# Substitutions in an antibody Fv against a DUF3237 family protein

Target, a DUF3237 family protein from Bacillaceae: MKEPSLKKVMSLQIEVDEPIVAGQTGLGKRQLIPIRGGTVSGAVKGRVLPGGADAQIIRPNGRVDLSARYALETEEHEGVIVENNG

Starting Fv, each chain numbered sequentially: VH: QVQLVQSGAEVKKPGASVKVSCKASGYTFTAYSINWVRQAPGQGLEWMGWIRPKSGRINYAQKVQGRVTMTADTSTSTAYMDLRSLRSDDTAVYYCAREPLIVIFNMDDSSEVWGQGTTVTVSS VL: DIVMTQTPLSLSVTPGQPASISCKSSQSVPLLLGRNQLYWYLQKPGQPPQLLIYEASNRASGVPDRFSGSGSGTDFTLKISRVEAEDVGIYYCMQRDVSRHTFGQGTKVEIK

Co-folded model of the target and the binder:
Amino acid sequence: MKEPSLKKVMSLQIEVDEPIVAGQTGLGKRQLIPIRGGTVSGAVKGRVLPGGADAQIIRPNGRVDLSARYALETEEHEGVIVENNG
Amino acid sequence: QVQLVQSGAEVKKPGASVKVSCKASGYTFTAYSINWVRQAPGQGLEWMGWIRPKSGRINYAQKVQGRVTMTADTSTSTAYMDLRSLRSDDTAVYYCAREPLIVIFNMDDSSEVWGQGTTVTVSS
Amino acid sequence: DIVMTQTPLSLSVTPGQPASISCKSSQSVPLLLGRNQLYWYLQKPGQPPQLLIYEASNRASGVPDRFSGSGSGTDFTLKISRVEAEDVGIYYCMQRDVSRHTFGQGTKVEIK
């Protein structure tokens, strides 16, 4: 794939909603950051679908482990699943 | 051309209310939150709150909780900030600003927009 | 609420020399989708604030490359590699939580 080409010609921007706290553990605080939507613009146009989330563990030392998954829909009604881990 | 245009300057007496409008154009109004930020003369920026126009959800700064109401009219693409029980220390320039989205790709030039500011003067 | 503390509060800089502004938060600035929710603004005299740096390290459109942002967690820095006359104004950091946002006190930058 040609990832650098897409970054030059499109914009992907996301809005989130308030965290859903799933609990406190010895490993840290667990929460889901809901993805409310977002925009896809430029040479590719579309929207970020609701229903995704950024799943996080906030460690006692302040580090954040995250795993985000969400879907995009282009104007041509093509779906793309995006996953981001950190 | 993304734009936020605010209502004109206001002079008020203590105890009165003021309602500042912020009309949006050039973008999908319901896709972005609107922040309200004020700046007293010679002072720094103070965040007052945000509104999500589609749902009407709000969050207010602690300092103004109970005295402020933020609303949005999606049919006119206009946000409003109503501040009640005015005091002399509410004298400030009030700004609306479109909240930026979280940027995954850096390809959009118009992610941040501020209104021109509305001066509110509270004096006896 | 997260308190944002800027240092220094005032800078007087010889043109062409570097400047550095620190922004420290009372707790970790939010990390949403892997992005630090930390923003730098410049307010020039008589103008609304304008965005310089988004998500800690990314320059906004039209911002010269002499401006750079860095940091994570609780410690963030804005650097100007060579201060020019047009850079005069008050610089603010701002954290954005999903719930509430806070600004630093501001750092006034002027030419000596």
């Amino acid at each position: 794939m040609k990832e650098p080409s897409l970054k030059k010609v499109m914009s992907l921007q996301i809005e989130v909603d308030e965290p859903i706290v799933a609990g406190q553990t010895g490993l840290g605080k667990r929460q889901l950051i809901p993805i409310r939507g977002g925009t896809v613009s430029g040479a590719v146009k579309g929207r970020v679908l609701p229903g995704g989330a950024d799943a996080q563990i906030i460690r006692p030392n302040g580090r954040v482990d995250l795993s985000a998954r969400y879907a995009l829909e282009t104007e041509e009604h093509e779906g793309v699943i995006v996953e981001n881990n950190g | 051309q993304v734009q936020l245009v605010q209502s004109g300057a206001e002079v008020k007496k203590p105890g009165a209310s003021v309602k500042v409008s912020c009309k949006a154009s050039g973008y999908t109004f319901t896709a972005y939150s609107i922040n309200w930020v004020r700046q007293a003369p010679g002072q720094g920026l103070e965040w007052m709150g945000w509104i999500r126009p589609k749902s009407g959800r709000i969050n207010y700064a602690q300092k103004v909780q109970g005295r402020v109401t933020m609303t949005a009219d999606t049919s006119t693409s206009t946000a409003y900030m109503d501040l009640r029980s005015l005091r002399s220390d509410d004298t400030a320039v009030y700004y609306c600003a479109r909240e930026p989205l979280i940027v995954i790709f850096n390809m959009d030039d118009s992610s941040e927009v501020w209104g021109q500011g509305t001066t509110v003067t509270v004096s006896s | 609420d997260i308190v944002m503390t800027q240092t220094p509060l005032s800078l007087s800089v010889t043109p062409g020399q570097p400047a550095s502004i620190s922004c420290k938060s009372s707790q970790s600035v939010p990390l949403l989708l892997g992005r630090n929710q930390l923003y730098w603004y410049l307010q020039k005299p008589g103008q609304p604030p304008q965005l310089l740096i988004y998500e800690a390290s990314n320059r906004a459109s039209g911002v010269p490359d002499r401006f750079s942002g860095s940091g994570s967690g609780t410690d963030f820095t804005l650097k100007i590699s060579r201060v020019e006359a047009e850079d005069v104004g008050i610089y603010y950091c701002m954290q954005r939580d999903v719930s509430r946002h806070t600004f630093g006190q501001g750092t006034k930058v002027e030419i000596k």

All structures and changes in binding here are computed, not measured.

## Round 1: heavy R52L + heavy I102Y + light L33M + light G34V

Heavy Arg52 forms salt bridges with target Asp17 and Glu18. Heavy Ile102 and light Leu33 flank target Ile14, while light Gly34 grazes target Leu66. For this variant, predicted affinity falls steeply. No reliable pose emerges to explain why, and the starting design remains the current lead.

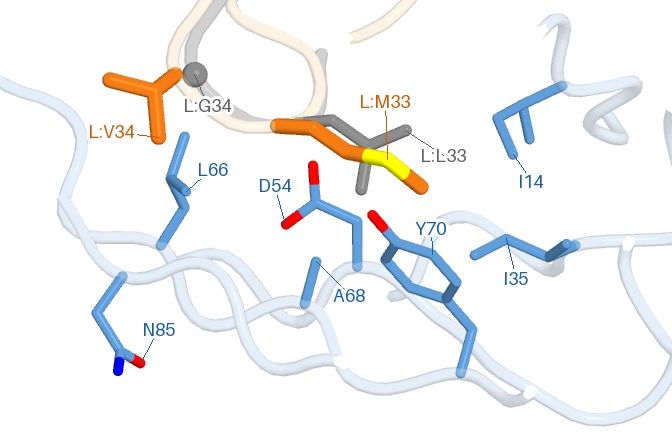
Light L33M + G34V near target Ile14, Asp54 and Leu66, with old side chains gray, new ones orange and target residues blue. Dashes in these pictures mark polar contacts in a single prediction; a bond that most other predictions lack is treated as absent in the text.

## Round 2: heavy A31R + heavy R52N + heavy I104A + light V98Y

Heavy Ala31 brushes target Glu15, and heavy Ile104 lies against target Leu12 and Ile14. Heavy Arg52 and light Val98 meet target Asp17 and Glu18. Consider all four replaced: expected affinity is greatly lowered. The pose is uncertain, though alanine plausibly leaves hydrophobic surface uncovered.

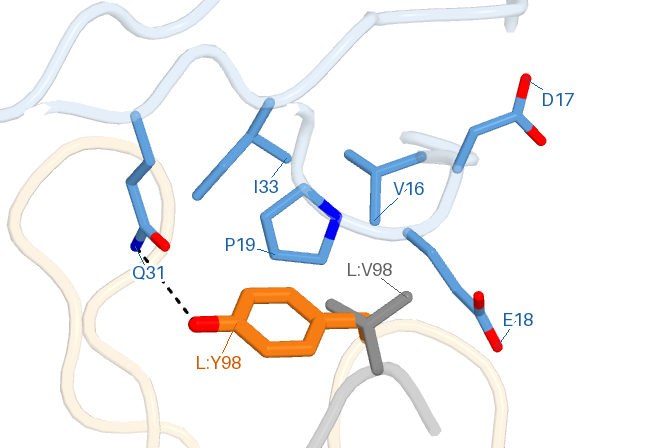
Light V98Y near target Asp17 and Glu18.

## Round 3: heavy R57E + heavy L101I + heavy V103S + light G34W

Heavy Arg57 pairs with target Asp17 and Glu18, heavy Leu101 and Val103 share target Gln13, and light Gly34 borders target Leu66. With these substitutions, affinity will probably decrease sharply. No dependable pose results, but glutamate may be repelled by the acidic loop.

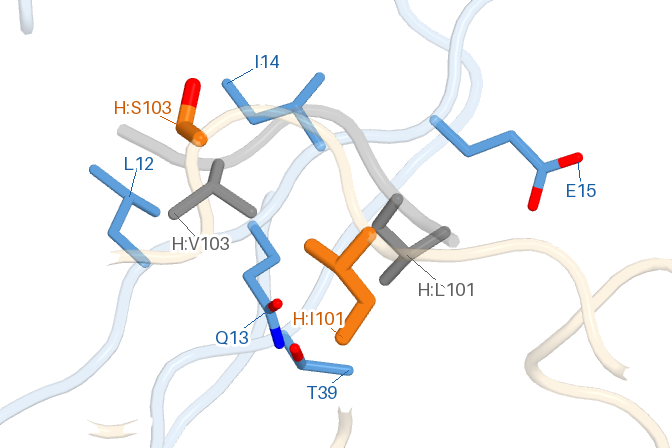
Heavy L101I + V103S, laid onto the earlier pose, near target Gln13, Ile14 and Glu15.

## Round 4: heavy I102M + heavy S111A + light L31D + light L32I

Heavy Ile102 bonds backbone to backbone with target Ile14, and heavy Ser111 skims target Gln13. Light Leu31 covers target Val64 and Leu66; light Leu32 touches target Ile33. For this variant, predicted affinity falls. Heavy Met102 loses the backbone bond, and light Asp31 leaves Leu66 while setting a charge beside Val64. Either could be costly.

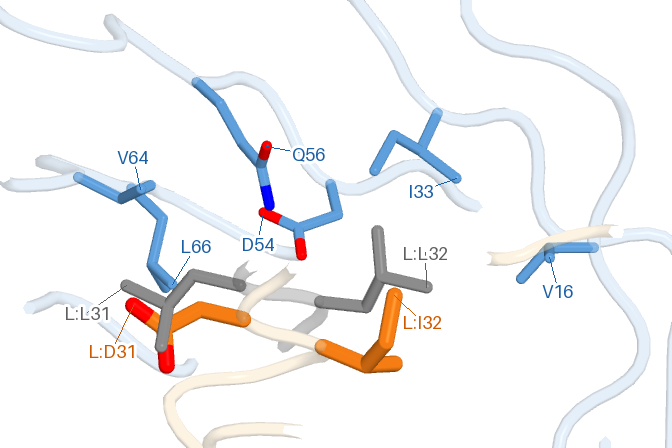
Light L31D + L32I near target Ile33, Val64 and Leu66.

## Round 5: heavy S33G + heavy L101I + light L31Y + light L33A

Heavy Ser33 grazes target Glu15, and heavy Leu101 spans target Gln13 to Glu15. Light Leu31 and Leu33 rest on target Leu66 and Ile14, respectively. Consider this set: modelled affinity is much lowered. Without a trustworthy pose, lost packing at light 33 is only one possibility.

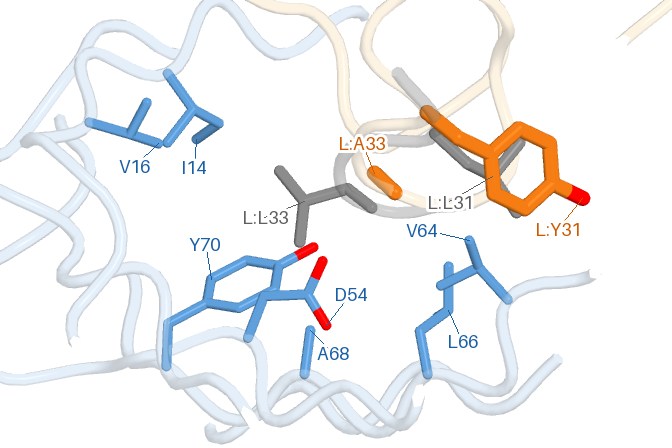
Light L33A + L31Y near target Ile14, Val64 and Leu66.

## Round 6: heavy A31S + heavy N106E + heavy S110Y + light L31V

Heavy Ala31 brushes target Glu15, heavy Asn106 and Ser110 lack steady contacts, and light Leu31 covers target Val64 and Leu66. With these changes, affinity will probably increase, and the variant becomes the current lead. Heavy Tyr110 and Met107 now reach target Gln13, while light Val31 keeps Val64 but leaves Leu66. Packing around Gln13 may help, although no substitution is isolated.

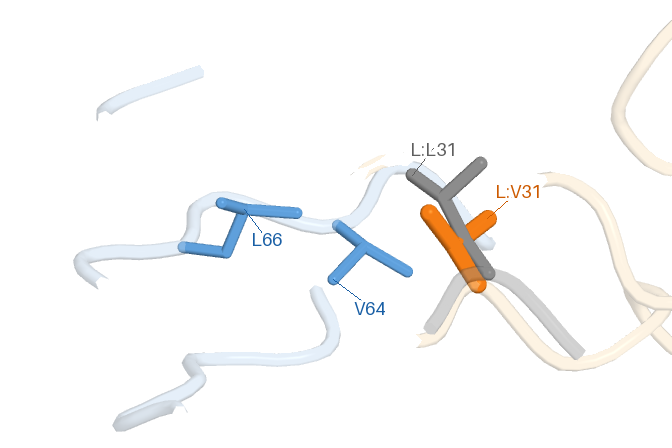
Light L31V beside target Val64 and Leu66.

## Round 7: heavy S31V

Heavy Ser31, in CDR-H1, makes only glancing contact with target Glu15. For the S31V variant, predicted affinity stays about level, so serine is kept. Valine meets target Thr39, but heavy Arg52 loses its salt bridges as heavy Arg57 gains one, perhaps an even trade.

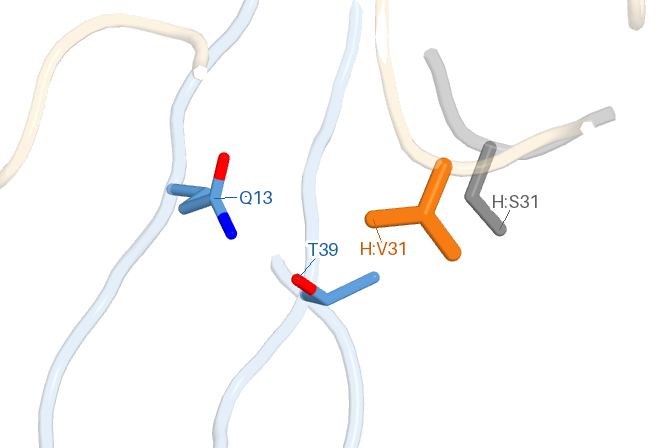
Heavy S31V near target Gln13 and Thr39, with the old binder laid onto the new pose.

## Round 8: heavy R52N + heavy E106N + heavy M107L + light V31L

Heavy Arg52 pairs with target Asp17 and Glu18, heavy Glu106 and Met107 adjoin target Ser11, and light Val31 touches target Val64. Consider these together: expected affinity is essentially unchanged, and the current lead stands. Heavy Asn52 and Arg57 engage target Glu15, and light Leu31 regains target Leu66. Heavy Arg52 thus appears replaceable.

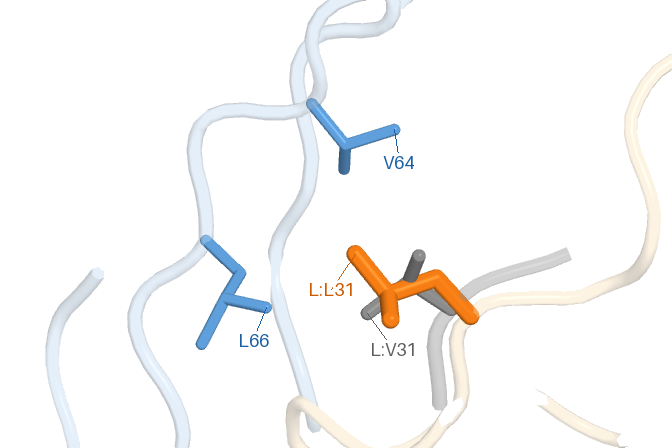
Light V31L beside target Val64 and Leu66.

## Round 9: heavy R57Y + heavy I104L + heavy F105Y + light S28I

Heavy Arg57 bridges to target Asp17 and Glu18, heavy Ile104 and Phe105 contact target Leu12, and light Ser28 hydrogen-bonds to the backbone of target Gly62. In this case, affinity will probably decrease. Heavy Tyr57 makes no steady contact and light Ile28 loses the hydrogen bond, which may outweigh heavy Tyr105 reaching target Leu6 and Lys7.

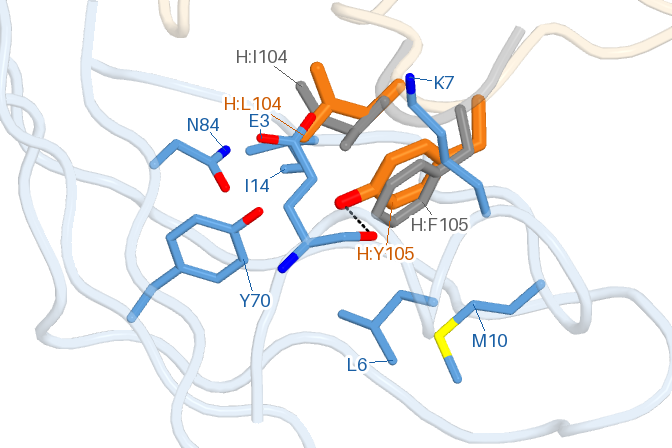
Heavy F105Y + I104L near target Leu6, Lys7 and Ile14.

## Round 10: light L33F

Light Leu33, in CDR-L1, sits against target Ile14, its backbone bonded to target Asp54 and Asn84. For the L33F variant, predicted affinity falls. The ring adds contacts with target Val16, Ile35, Ala68 and Tyr70, yet the Asn84 bond and the salt bridges of heavy Arg52 disappear. Filling this hydrophobic site further may displace the binder elsewhere.

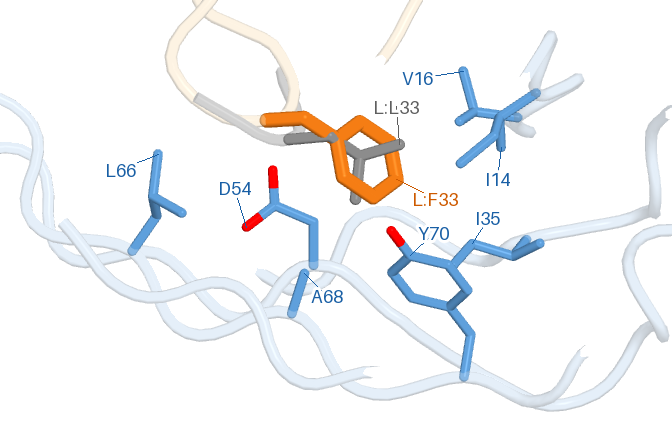
Light L33F among target Ile14, Ile35, Ala68 and Tyr70.

## Round 11: heavy I104P

Heavy Ile104, in CDR-H3, touches target Leu12 and hydrogen-bonds to its backbone. Consider I104P: computed affinity is raised, making this the current lead. Proline, lacking an amide hydrogen, forfeits that bond but contacts both Leu12 and target Ile14. A compact hydrophobic fit, perhaps with a stiffer loop, seems to compensate.

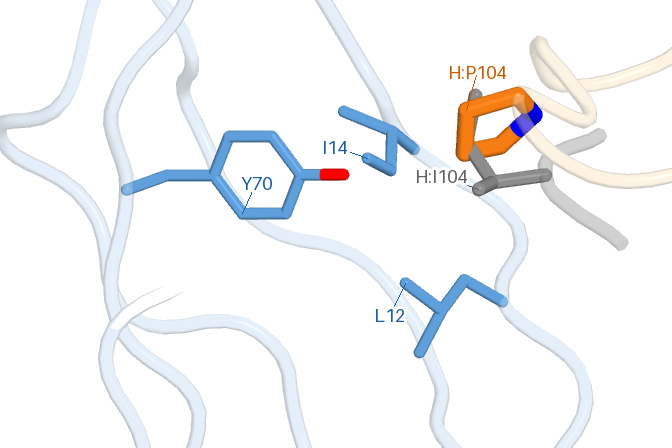
Heavy I104P beside target Leu12 and Ile14.

## Round 12: heavy Y32R + heavy R52A + heavy R57F + light V31A

Heavy Tyr32 skims target Gln13, and light Val31 touches target Val64. Heavy Arg52 now pairs with target Glu15 and Asp17, which heavy Arg57 lies near. With all four replaced, affinity will probably decrease sharply. The pose is unresolved, but removing both CDR-H2 arginines may leave the target's acids without partners.

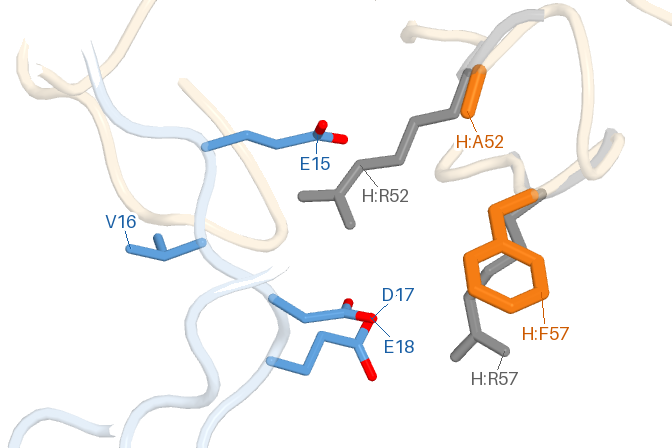
Heavy R57F + R52A, laid onto the earlier pose, near target Glu15, Asp17 and Glu18.

## Round 13: light S99R

Light Ser99, in CDR-L3, hydrogen-bonds to target Glu18. For the S99R variant, predicted affinity stays about level, and serine remains. Arginine lies against Glu18 without forming a salt bridge, so its charge apparently adds little.

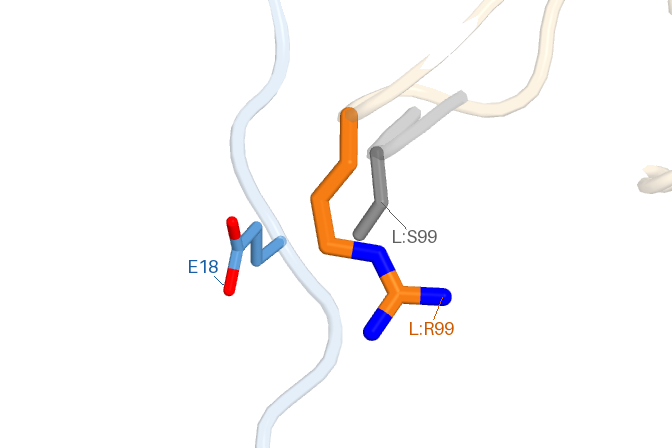
Light S99R beside target Glu18.

## Round 14: heavy Y32F + heavy L101S + light L32H + light V98S

Heavy Tyr32 brushes target Gln13, and heavy Leu101 spans target Gln13 to Glu15. Light Leu32 meets target Ile33; light Val98 meets target Asp17 and Glu18. Consider this combination: expected affinity is greatly lowered. No credible pose is found, although making three aliphatic contacts polar could sacrifice packing.

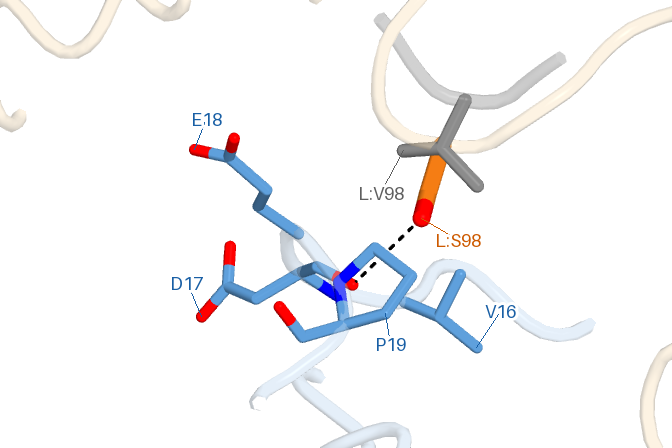
Light V98S near target Asp17 and Glu18.

## Round 15: heavy R57K + heavy L101V + heavy F105Y + light L33I

Heavy Arg57 grazes target Asp17 and Glu18, heavy Phe105 touches target Leu12, and heavy Leu101 and light Leu33 both contact target Ile14. With these substitutions, affinity will probably decrease steeply. Heavy Lys57 gains a salt bridge to Glu18, but heavy Val101 retains only target Gln13, and light Ile33 loses the backbone bond to target Asn84. Leucine's shape may matter at both positions.

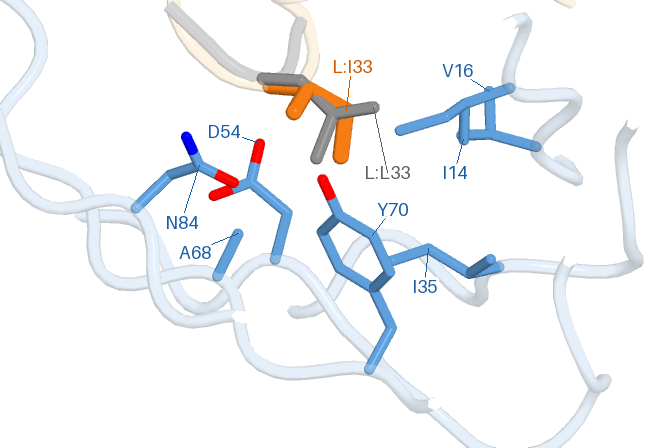
Light L33I among target Ile14, Ile35 and Asn84.

## Round 16: light L32I + light L33F + light G34R + light S99P

Light Leu32, Leu33 and Gly34 face target Ile33, Ile14 and Leu66, respectively, and light Ser99 hydrogen-bonds to target Glu18. For this variant, predicted affinity falls far. Light Phe33 and Arg34 add contacts, but the bonds to target Asn84 and Glu18 vanish. L33F, unfavorable alone, probably contributes.

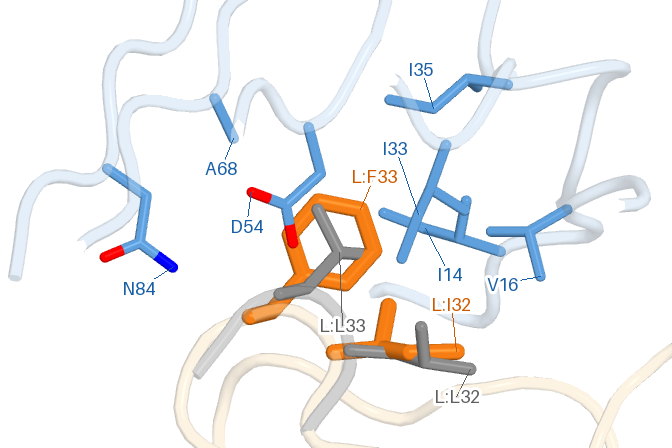
Light L33F + L32I near target Ile14, Val16 and Ile33.

## Round 17: heavy R52I + heavy K54R + heavy P104V + light L32I

Heavy Arg52 pairs with target Glu15 and Asp17, while heavy Lys54 has no steady partner. Heavy Pro104 covers target Leu12 and Ile14; light Leu32 touches target Ile33. Consider these four substitutions: modelled affinity is raised, giving a new current lead.

Heavy Ile52 rests on Glu15, which now forms salt bridges with heavy Arg54 and Arg57. Heavy Val104 restores the backbone bond to Leu12 while keeping both hydrophobic contacts, and light Ile32 adds target Val16. Any of these may contribute.

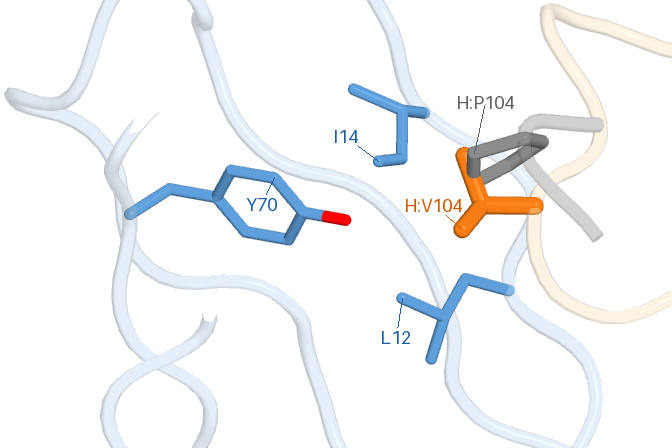
Heavy P104V beside target Leu12 and Ile14.

## Round 18: heavy S31Y

Heavy Ser31 lightly contacts target Gln13 and Thr39. In the event of S31Y, affinity will probably stay put, so the current lead stands. Tyrosine settles against Thr39, but heavy Arg54 loses a hydrogen bond to the backbone of target Arg36, possibly cancelling the gain.

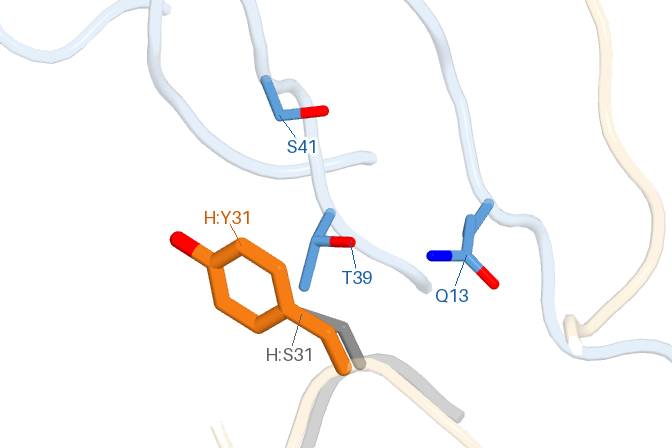
Heavy S31Y near target Gln13 and Thr39.

## What the target asks of a binder

The best design comes from round 17, with predicted affinity far above the start. It carries heavy A31S + R52I + K54R + I104V + N106E + S110Y and light L31V + L32I.

Final sequence: VH: QVQLVQSGAEVKKPGASVKVSCKASGYTFTSYSINWVRQAPGQGLEWMGWIIPRSGRINYAQKVQGRVTMTADTSTSTAYMDLRSLRSDDTAVYYCAREPLIVVFEMDDYSEVWGQGTTVTVSS VL: DIVMTQTPLSLSVTPGQPASISCKSSQSVPVILGRNQLYWYLQKPGQPPQLLIYEASNRASGVPDRFSGSGSGTDFTLKISRVEAEDVGIYYCMQRDVSRHTFGQGTKVEIK

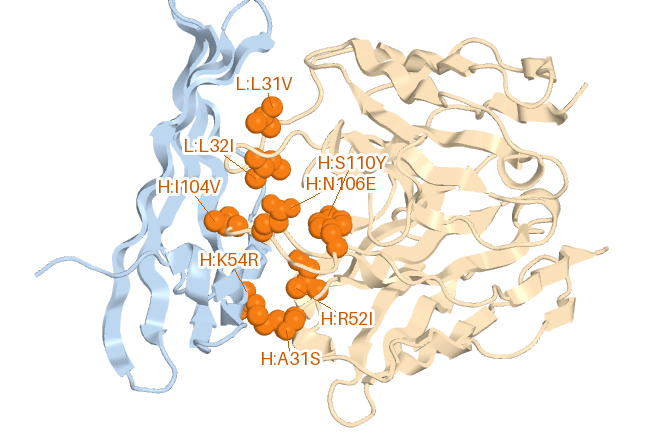
The final complex, with the target pale blue, the binder pale orange and side chains that differ from the start as orange spheres.

The predictions favor a hydrophobic CDR-H3 along the target strand from Ser11 to Glu15: heavy Leu101, Ile102 and Phe105, with compact valine or proline at 104. They also favor arginines at heavy 54 and 57 facing target Glu15 and Asp17, in whose company heavy 52 can be uncharged.

On the light chain, medium aliphatic side chains at 31, 32 and 33 suit target Val64, Ile33 and Ile14, respectively, while light Val98 and Ser99 meet target Glu18. Heavy 31, at the rim, tolerates serine, valine or tyrosine.

Phenylalanine at light 33 is best avoided despite its extra contacts. Every variant replacing heavy Arg57 or Leu101, or light Gly34 or Val98, also loses predicted affinity, though always alongside other substitutions, so those warnings are less certain.